The starting design is an 85-residue minibinder modelled against a TlpA family protein disulfide reductase from a Chloroflexota bacterium. All structures and changes in binding described here are computed, not measured.

Target sequence: MIAAACGDGAAEPGVSETATATTVATATPTPTPTPRRATIGLLDDASVDVDQPAPDFLLNALGGGALRLSDFRGKTVVLNFWASWCEPCRREMPDFQELWEERGPGGPDDLVILAVNLTPTDTRAAATAFVEEFDLTFPIMFDTPRGEVARGYGVQALPATFFIDRNGIVRTTALGTVSGPLIEVGVADADTAGGTYE

Starting binder: SEEKTLTFSDKGGRMRIRIRFEDEEIELSIKQNAPEKIKERFEKLAEKLEKVFEKYKDSDSEEAFKKFVEEIAEALLDYIRGRRQ

Predicted structure:
């Protein structure tokens, strides 16, 4: 499907690391910061809770560019916080990759996975090696050096997953590992909430 | 045996169901001022989850745990699909 991974050879702007011949996914959407905040970080300081707007943010993506949460309105968003040293994160990544392969890439107007690396406690090299180890192809993002986005989401332990509907509203939260059956529940919750009440 | 907890709370203006087993935790909630029909469906979900928890509370096999997770997910999916009515 996204064989565009064959964007071979042109000098990848990122470091490429070459360890992965496949794309570390170049984020498909072009980020568009709001006029009021053009800087990387948390753009919204509302506390996170179920049935409330997910705090907006703009973060640098693996492979270049930056991604803004609010640019994904209209899609179900699975927002995951992780780190390369997080053993429980390793257990759930294959299930997220399977979900991404089934419903991901930005062609269909249905689902995106945004995986935010807990940058203050990790390194770009270790995070990249982790992404390569698991052949992850969904968008990978890096929190700020101070961990602003994870902190704004109240993340105190990894992994943490927020299932966000098409209107940007948090519907389900999963703290700790989330297994395939419960990933399906969270996705279904966000899928049905976003515009089909009634 | 697996640690399993089911918690209900009214916190922050919301009725909440928290499900925890092993290192997994998931929470669902609705507004306390939600329409009565929605509150009734949420309460029925809570009752169904209580029955699943009771059914497997003394089970400690890997097979029973898998069935427990499947029944929890099924109850949650049924609830989610039903609220479109």
């Amino acid at each position: 499907m996204i064989a565009a991974a064959c964007g071979d050879g042109a000098a990848e702007p990122g470091v490429s690391e070459t360890a992965t011949a496949t794309t570390v996914a170049t984020a498909t959407p072009t980020p568009t910061p709001t006029p009021r905040r053009a800087t990387i970080g948390l753009l919204d300081d509302a506390s996170v809770d179920v049935d409330q707007p997910a705090p907006d943010f703009l973060l640098n993506a693996l492979g270049g560019g930056a991604l803004r949460l609010s640019d994904f309105r209209g899609k179900t968003v699975v927002l995951n916080f992780w780190a390369s040293w997080c053993e429980p994160c390793r257990r759930e990544m294959p299930d997220f990759q399977e979900l991404w392969e089934e419903r991901g890439p930005g062609g269909p107007d249905d689902l995106v996975i945004l995986a935010v690396n807990l940058t203050p406690t990790d390194t770009r090299a270790a995070a990249t090696a982790f992404v390569e180890e698991f052949d992850l192809t969904f968008p990978i993002m890096f929190d700020t050096p101070r961990g602003e986005v994870a902190r704004g989401y109240g993340v105190q332990a990894l992994p943490a997953t927020f299932f966000i509907d098409r209107n940007g509203i948090v519907r389900t939260t999963a703290l700790g590992t989330v297994s395939g059956p419960l990933i399906e529940v969270g996705v279904a919750d966000a899928d049905t909430a976003g515009g089909t009440y009634e | 045996s697996e640690e399993k907890t089911l918690t209900f709370s009214d916190k922050g203006g919301r009725m909440r169901i928290r499900i925890r087993f092993e290192d997994e935790e998931i929470e669902l909630s609705i507004k306390q001022n939600a329409p009565e029909k929605i509150k009734e469906r949420f309460e029925k979900l809570a009752e169904k989850l209580e029955k699943v928890f009771e059914k497997y509370k003394d089970s400690d096999s890997e097979e029973a745990f898998k069935k427990f997770v499947e029944e929890i997910a099924e109850a949650l999916l049924d609830y989610i699909r039903g609220r479109r009515q």

The binder's third strand lies along a target strand, with a backbone hydrogen bond from binder Glu25 to target Leu175. Its second helix rests against the target helix running from Pro181 to Thr192. Each mutant is made from the best design so far, initially this one, and compared with it.

Problem: What does Arg14→Ile/Arg16→Met, in the binder's second strand, do?

Solution: The mutant is a far poorer predicted binder. Arg14 forms a salt bridge with target Asp51, while Arg16 has no consistent partner; with both replaced, the binder cannot be placed reliably. Losing positive charge near an acidic loop may be responsible, but neither substitution is tested alone.

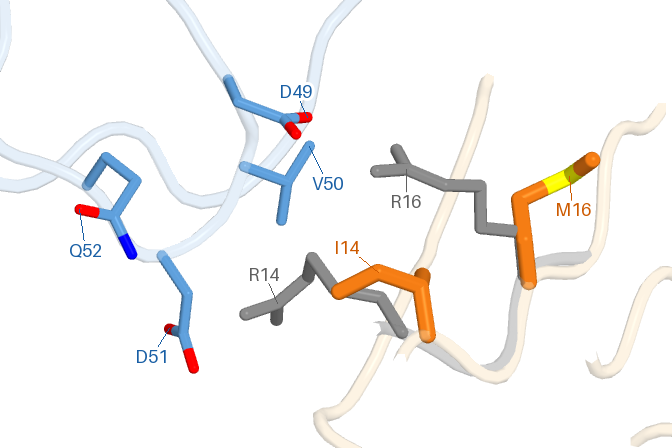
Arg14→Ile/Arg16→Met laid onto the earlier pose, with old side chains gray, new ones orange and target Asp49, Val50, Asp51 and Gln52 blue. Here and below, any dashes link polar atoms that lie close in one sampled model; the description keeps to bonds found in a majority of the models.

Problem: How does Ile26→Val, in the third strand, fare?

Solution: The modelled interaction gets weaker. Isoleucine rests against target Thr172, whereas valine, one carbon smaller, only grazes Thr172, Thr173, Ala174 and Leu182. It probably fills this space less well.

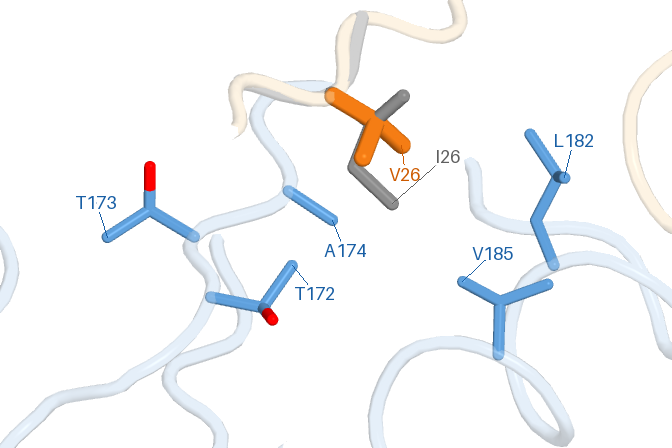
Ile26→Val beside target Thr172, Thr173, Ala174 and Leu182.

Problem: What follows from Val69→Phe in the second helix?

Solution: It is predicted to be very harmful. Valine sits against target Pro181, and with phenylalanine no dependable binding arrangement emerges. The aromatic ring may be too bulky where the helices meet.

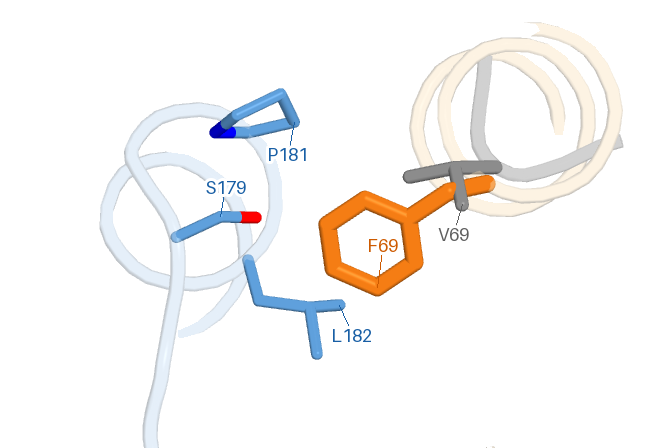
Val69→Phe near target Ser179, Pro181 and Leu182.

Problem: What happens with Arg14→His/Ile26→Val?

Solution: Predicted binding weakens. His14 touches and hydrogen-bonds to target Asp51 in place of arginine's salt bridge, and position 26 trades target Thr172 for Leu182. Since Ile26→Val is unfavorable alone, histidine's own effect is unclear.

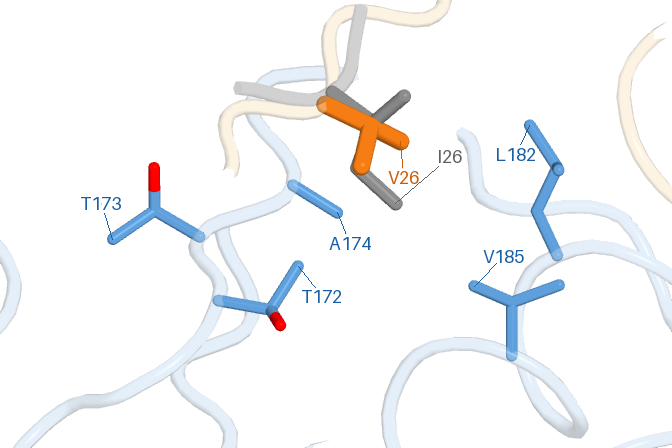
Ile26→Val, from the paired substitutions, with target Thr172, Ala174 and Leu182.

Problem: How does Arg83→Lys, late in the second helix, compare?

Solution: It is predicted to be harmless, but brings no gain and is not kept. Lysine preserves the salt bridge to target Asp189 while losing arginine's hydrogen bonds to the Asp189 backbone and Thr192. Charge may matter more here than those bonds.

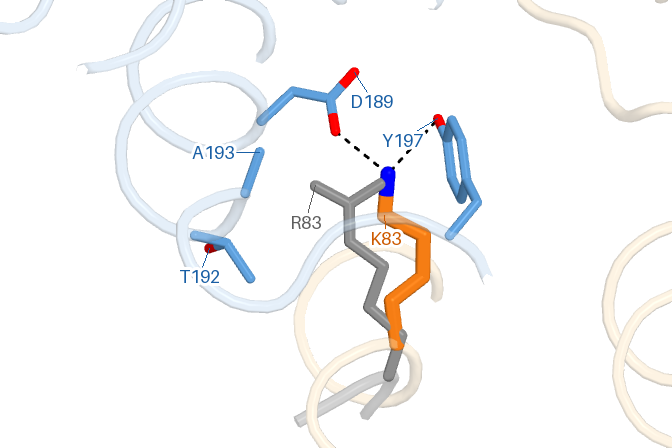
Arg83→Lys beside target Asp189 and Thr192.

Problem: What is the effect of Lys31→Arg in the third strand?

Solution: This mutant is a poorer predicted binder. Both side chains are positive and neither touches the target consistently, so the contacts do not explain the result.

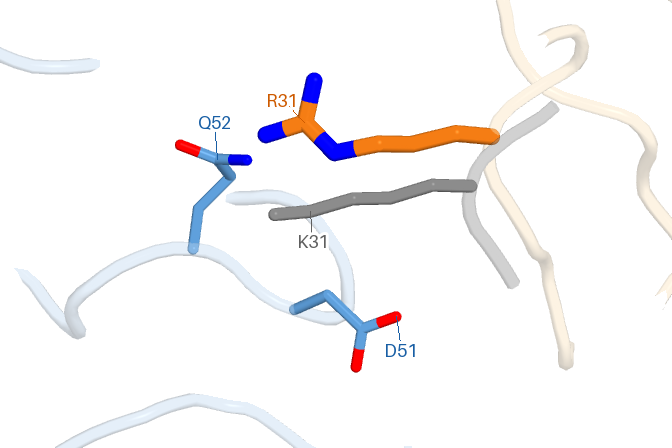
Lys31→Arg with target Asp51 and Gln52.

Problem: What does Val69→Ile do in the second helix?

Solution: It weakens the modelled interaction. Isoleucine still meets target Pro181, as valine does. Taken with the larger loss for phenylalanine, this suggests little room for extra bulk in this pose.

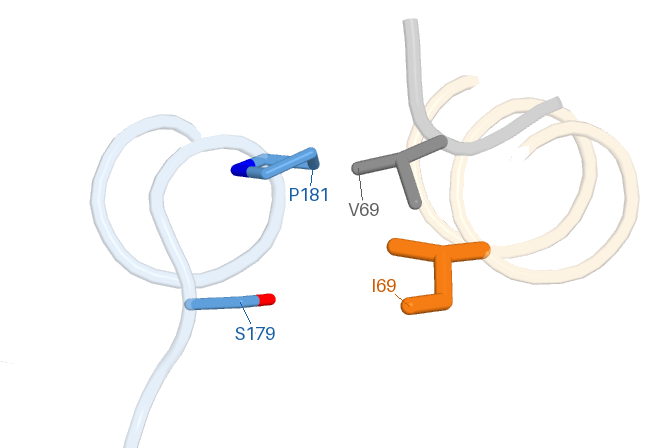
Val69→Ile next to target Ser179 and Pro181.

Problem: How does the second helix respond to Ile80→Arg?

Solution: The modelled interaction gets much weaker. Isoleucine nestles among target Val185, Ala188, Asp189 and Thr192, while the arginine mutant has no convincing placement. Despite the nearby aspartate, this spot seems to suit nonpolar packing better than a long, charged side chain.

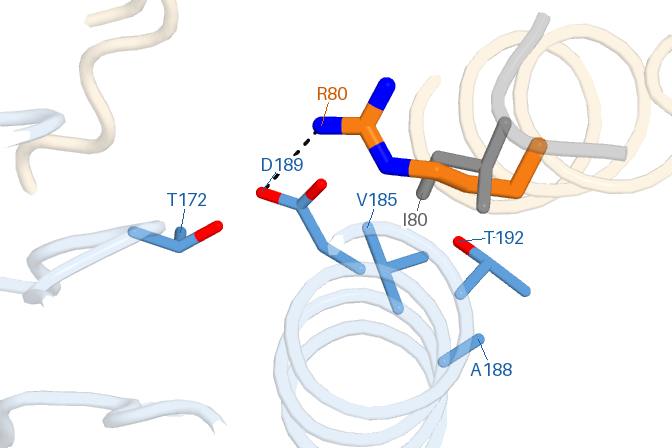
Ile80→Arg among target Val185, Ala188, Asp189 and Thr192.

Problem: What comes of the loop substitutions Asp23→Asn/Arg84→Glu?

Solution: Predicted binding is about the same, and neither is kept. Asn23 retains the backbone hydrogen bond to target Thr177 but loses aspartate's other bond to it and the salt bridge with target Arg91. Glu84 leans on target Thr192 as arginine does. Neither original charge appears essential.

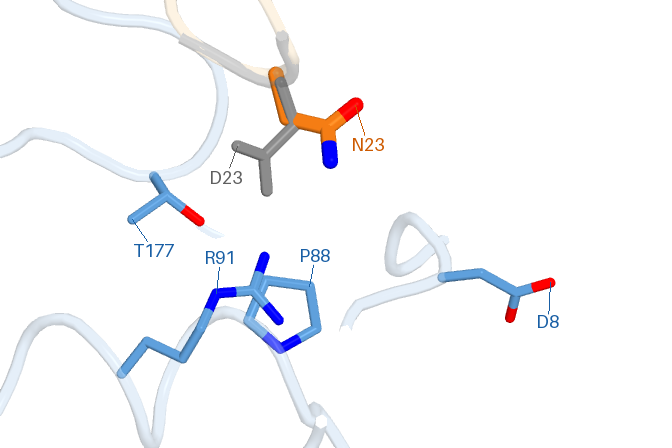
Asp23→Asn near target Pro88, Arg91 and Thr177.

Problem: How does Lys31→Ser fare?

Solution: The substitution is predicted to be harmful. The small, neutral serine has no lasting target contact, and neither does lysine. The binder shifts on the target, but no contact at this position accounts for the loss.

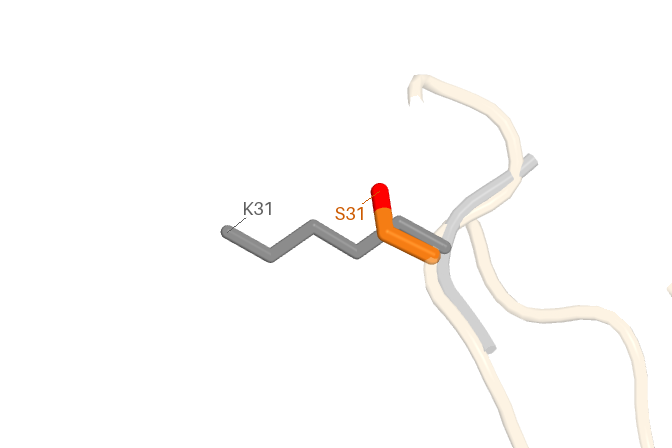
Lys31→Ser with the old binder laid onto the new pose and no target residue close enough to draw.

Problem: What does Ile26→Leu/Lys31→Pro do in the third strand?

Solution: The modelled interaction is essentially unchanged, so the starting design stays. Leu26 keeps target Thr172 and adds Ala174. Pro31, unlike lysine, meets target Tyr197, as binder Arg83 now does too. The substitutions could each be neutral or could offset one another.

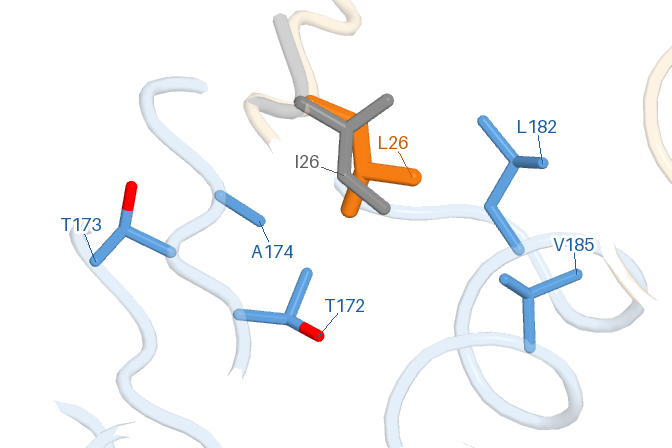
Ile26→Leu beside target Thr172, Ala174 and Leu182.

Problem: What is the effect of Glu24→Phe, early in the third strand?

Solution: The mutant is a better predicted binder and becomes the best design so far. Glutamate lies against target Thr177, Val178 and Ser179, hydrogen-bonding to the last. Phenylalanine instead settles against target Thr172 and Leu182, where its ring plausibly covers nonpolar surface.

The binder also shifts. Its Glu25 forms a backbone hydrogen bond with target Thr173, its Asp23 meets target Leu175, and its Val69 reaches target Leu182. The salt bridges to target Asp51 and Arg91 disappear, along with the backbone bond to Thr177, so the gain may reflect the whole rearrangement.

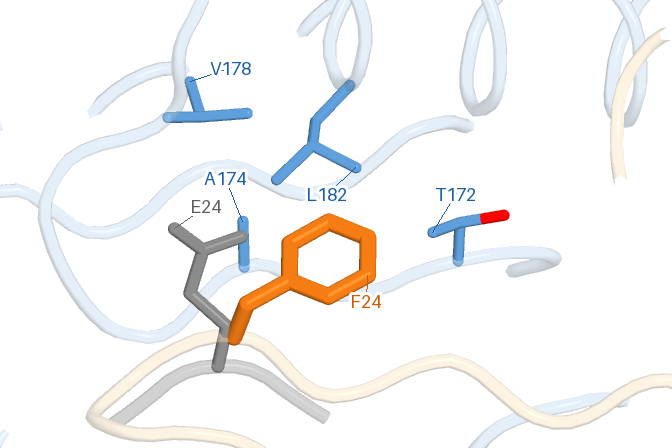
Glu24→Phe with the old binder laid onto the new pose, near target Thr172, Ala174, Val178 and Leu182.

Problem: With Phe24 in place, what does Asp23→Gly/Ile26→Met do?

Solution: The modelled interaction gets much stronger, and both substitutions are carried forward. Gly23 gives up aspartate's packing against target Leu175 but keeps the backbone hydrogen bond to it. Met26 retains target Thr172 and extends to Val185 and Asp189. Its longer, flexible side chain may fill the space between the target's strand and helix, while glycine may ease the binder's loop, but their contributions cannot be separated.

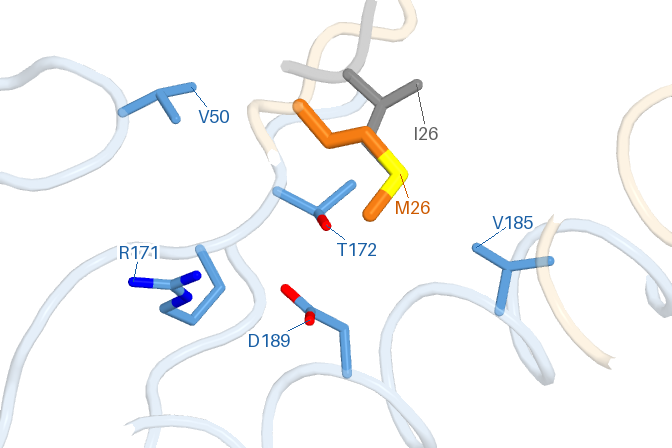
Ile26→Met among target Thr172, Val185 and Asp189.

Problem: How does Glu27→Ser/Lys66→Glu, in the third strand and second helix, compare?

Solution: Predicted binding hardly moves, and the pair is not adopted. Ser27 replaces a negative charge near target Asp51 with a hydrogen bond to it, and adds a backbone hydrogen bond to target Arg171. Position 66 has no regular partner either way. The local chemistry looks more favorable, yet yields no net gain.

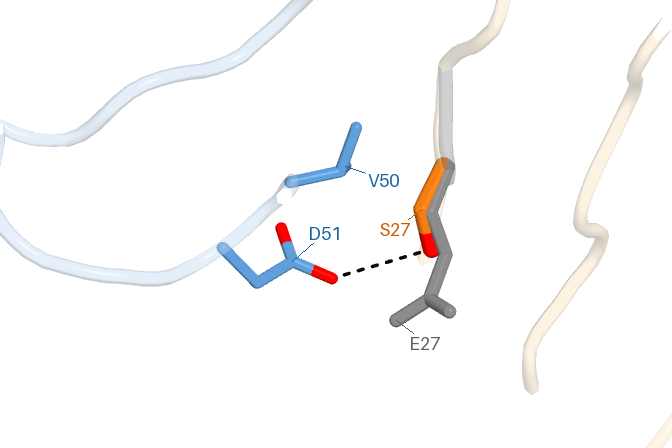
Glu27→Ser beside target Val50 and Asp51.

Problem: What follows from Leu77→Tyr in the second helix?

Solution: The result is a much poorer predicted binder. Leucine lies against target Glu184 and Val185, whereas tyrosine meets Ala188. Farther away, binder Arg14 loses its hydrogen bond to target Glu198, and binder Lys31 loses those to target Thr196 and Tyr197. The larger ring may disturb how the helices fit, loosening the hold on the target's tail.

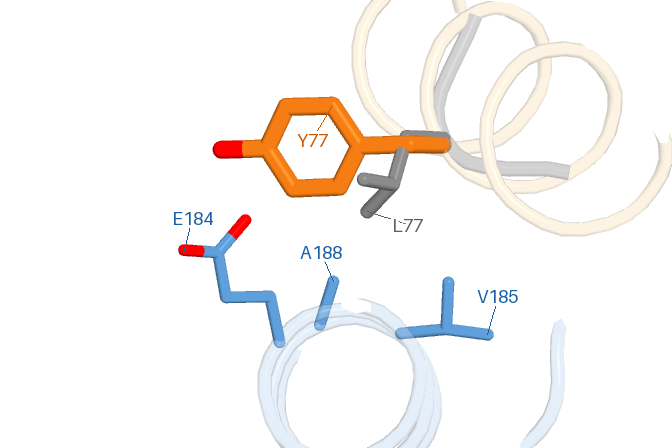
Leu77→Tyr near target Glu184, Val185 and Ala188.

Problem: What happens with Arg14→Lys/Glu25→Ile, in the second and third strands?

Solution: The pair is predicted to be neutral and is not kept. Lys14 only brushes target Glu198, losing arginine's bond to its backbone, while binder Lys31 gains contact with that residue. Ile25 removes a negative charge near target Asp49 and preserves both the contact with Val50 and the backbone bond to Thr173. Such backbone pairing needs no particular side chain, which may explain the tolerance.

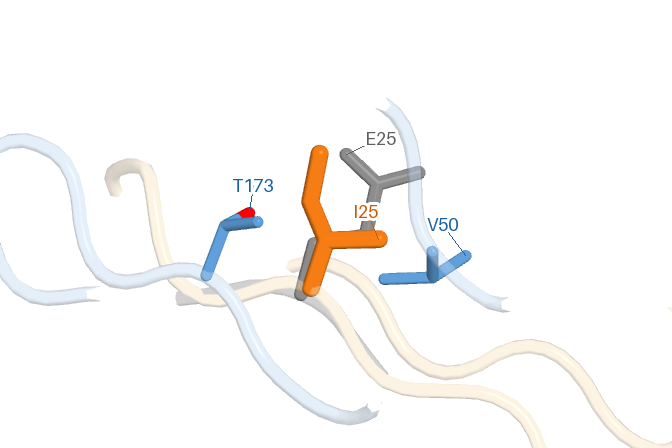
Glu25→Ile beside target Val50 and Thr173.

The best design overall carries Asp23→Gly/Glu24→Phe/Ile26→Met and is a far better predicted binder than the start.

Final binder: SEEKTLTFSDKGGRMRIRIRFEGFEMELSIKQNAPEKIKERFEKLAEKLEKVFEKYKDSDSEEAFKKFVEEIAEALLDYIRGRRQ

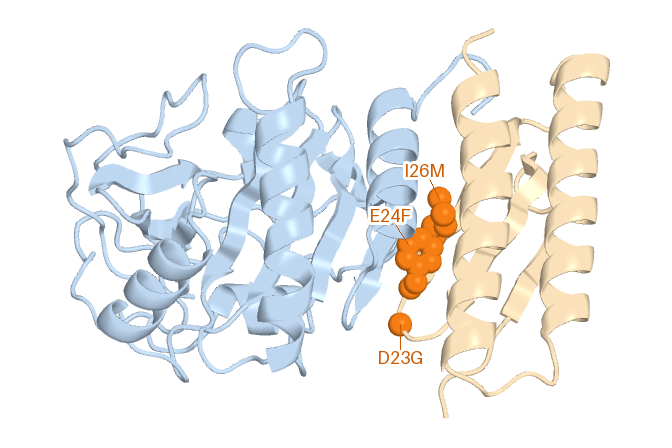
The final complex, with the target pale blue, the binder pale orange and side chains that differ from the start as orange spheres.

The predictions favor a binder that pairs its backbone with target Thr173 and Leu175 while laying nonpolar side chains across target Thr172, Leu182 and Val185. On the binder, that means phenylalanine at 24, and methionine at 26 together with glycine at 23. Valine at 26 appears too short, at least in the starting pose.

Along the target helix, they favor aliphatic side chains of modest size: binder Val69, Leu77 and Ile80. Extra bulk at 69, tyrosine at 77 and arginine at 80 are best avoided. Binder position 83 pairs with target Asp189 as either arginine or lysine.

Around this core, the final model places binder Arg16 and Arg18 against target Asp51 and Asp49, and binder Arg14 and Lys31 against the target's tail. The predictions argue against making 14 and 16 both nonpolar, or putting arginine or serine at 31. Removing like charges near the acidic loop brings no net benefit in the pairs tried; the predicted gains come with new nonpolar packing from the binder's third strand.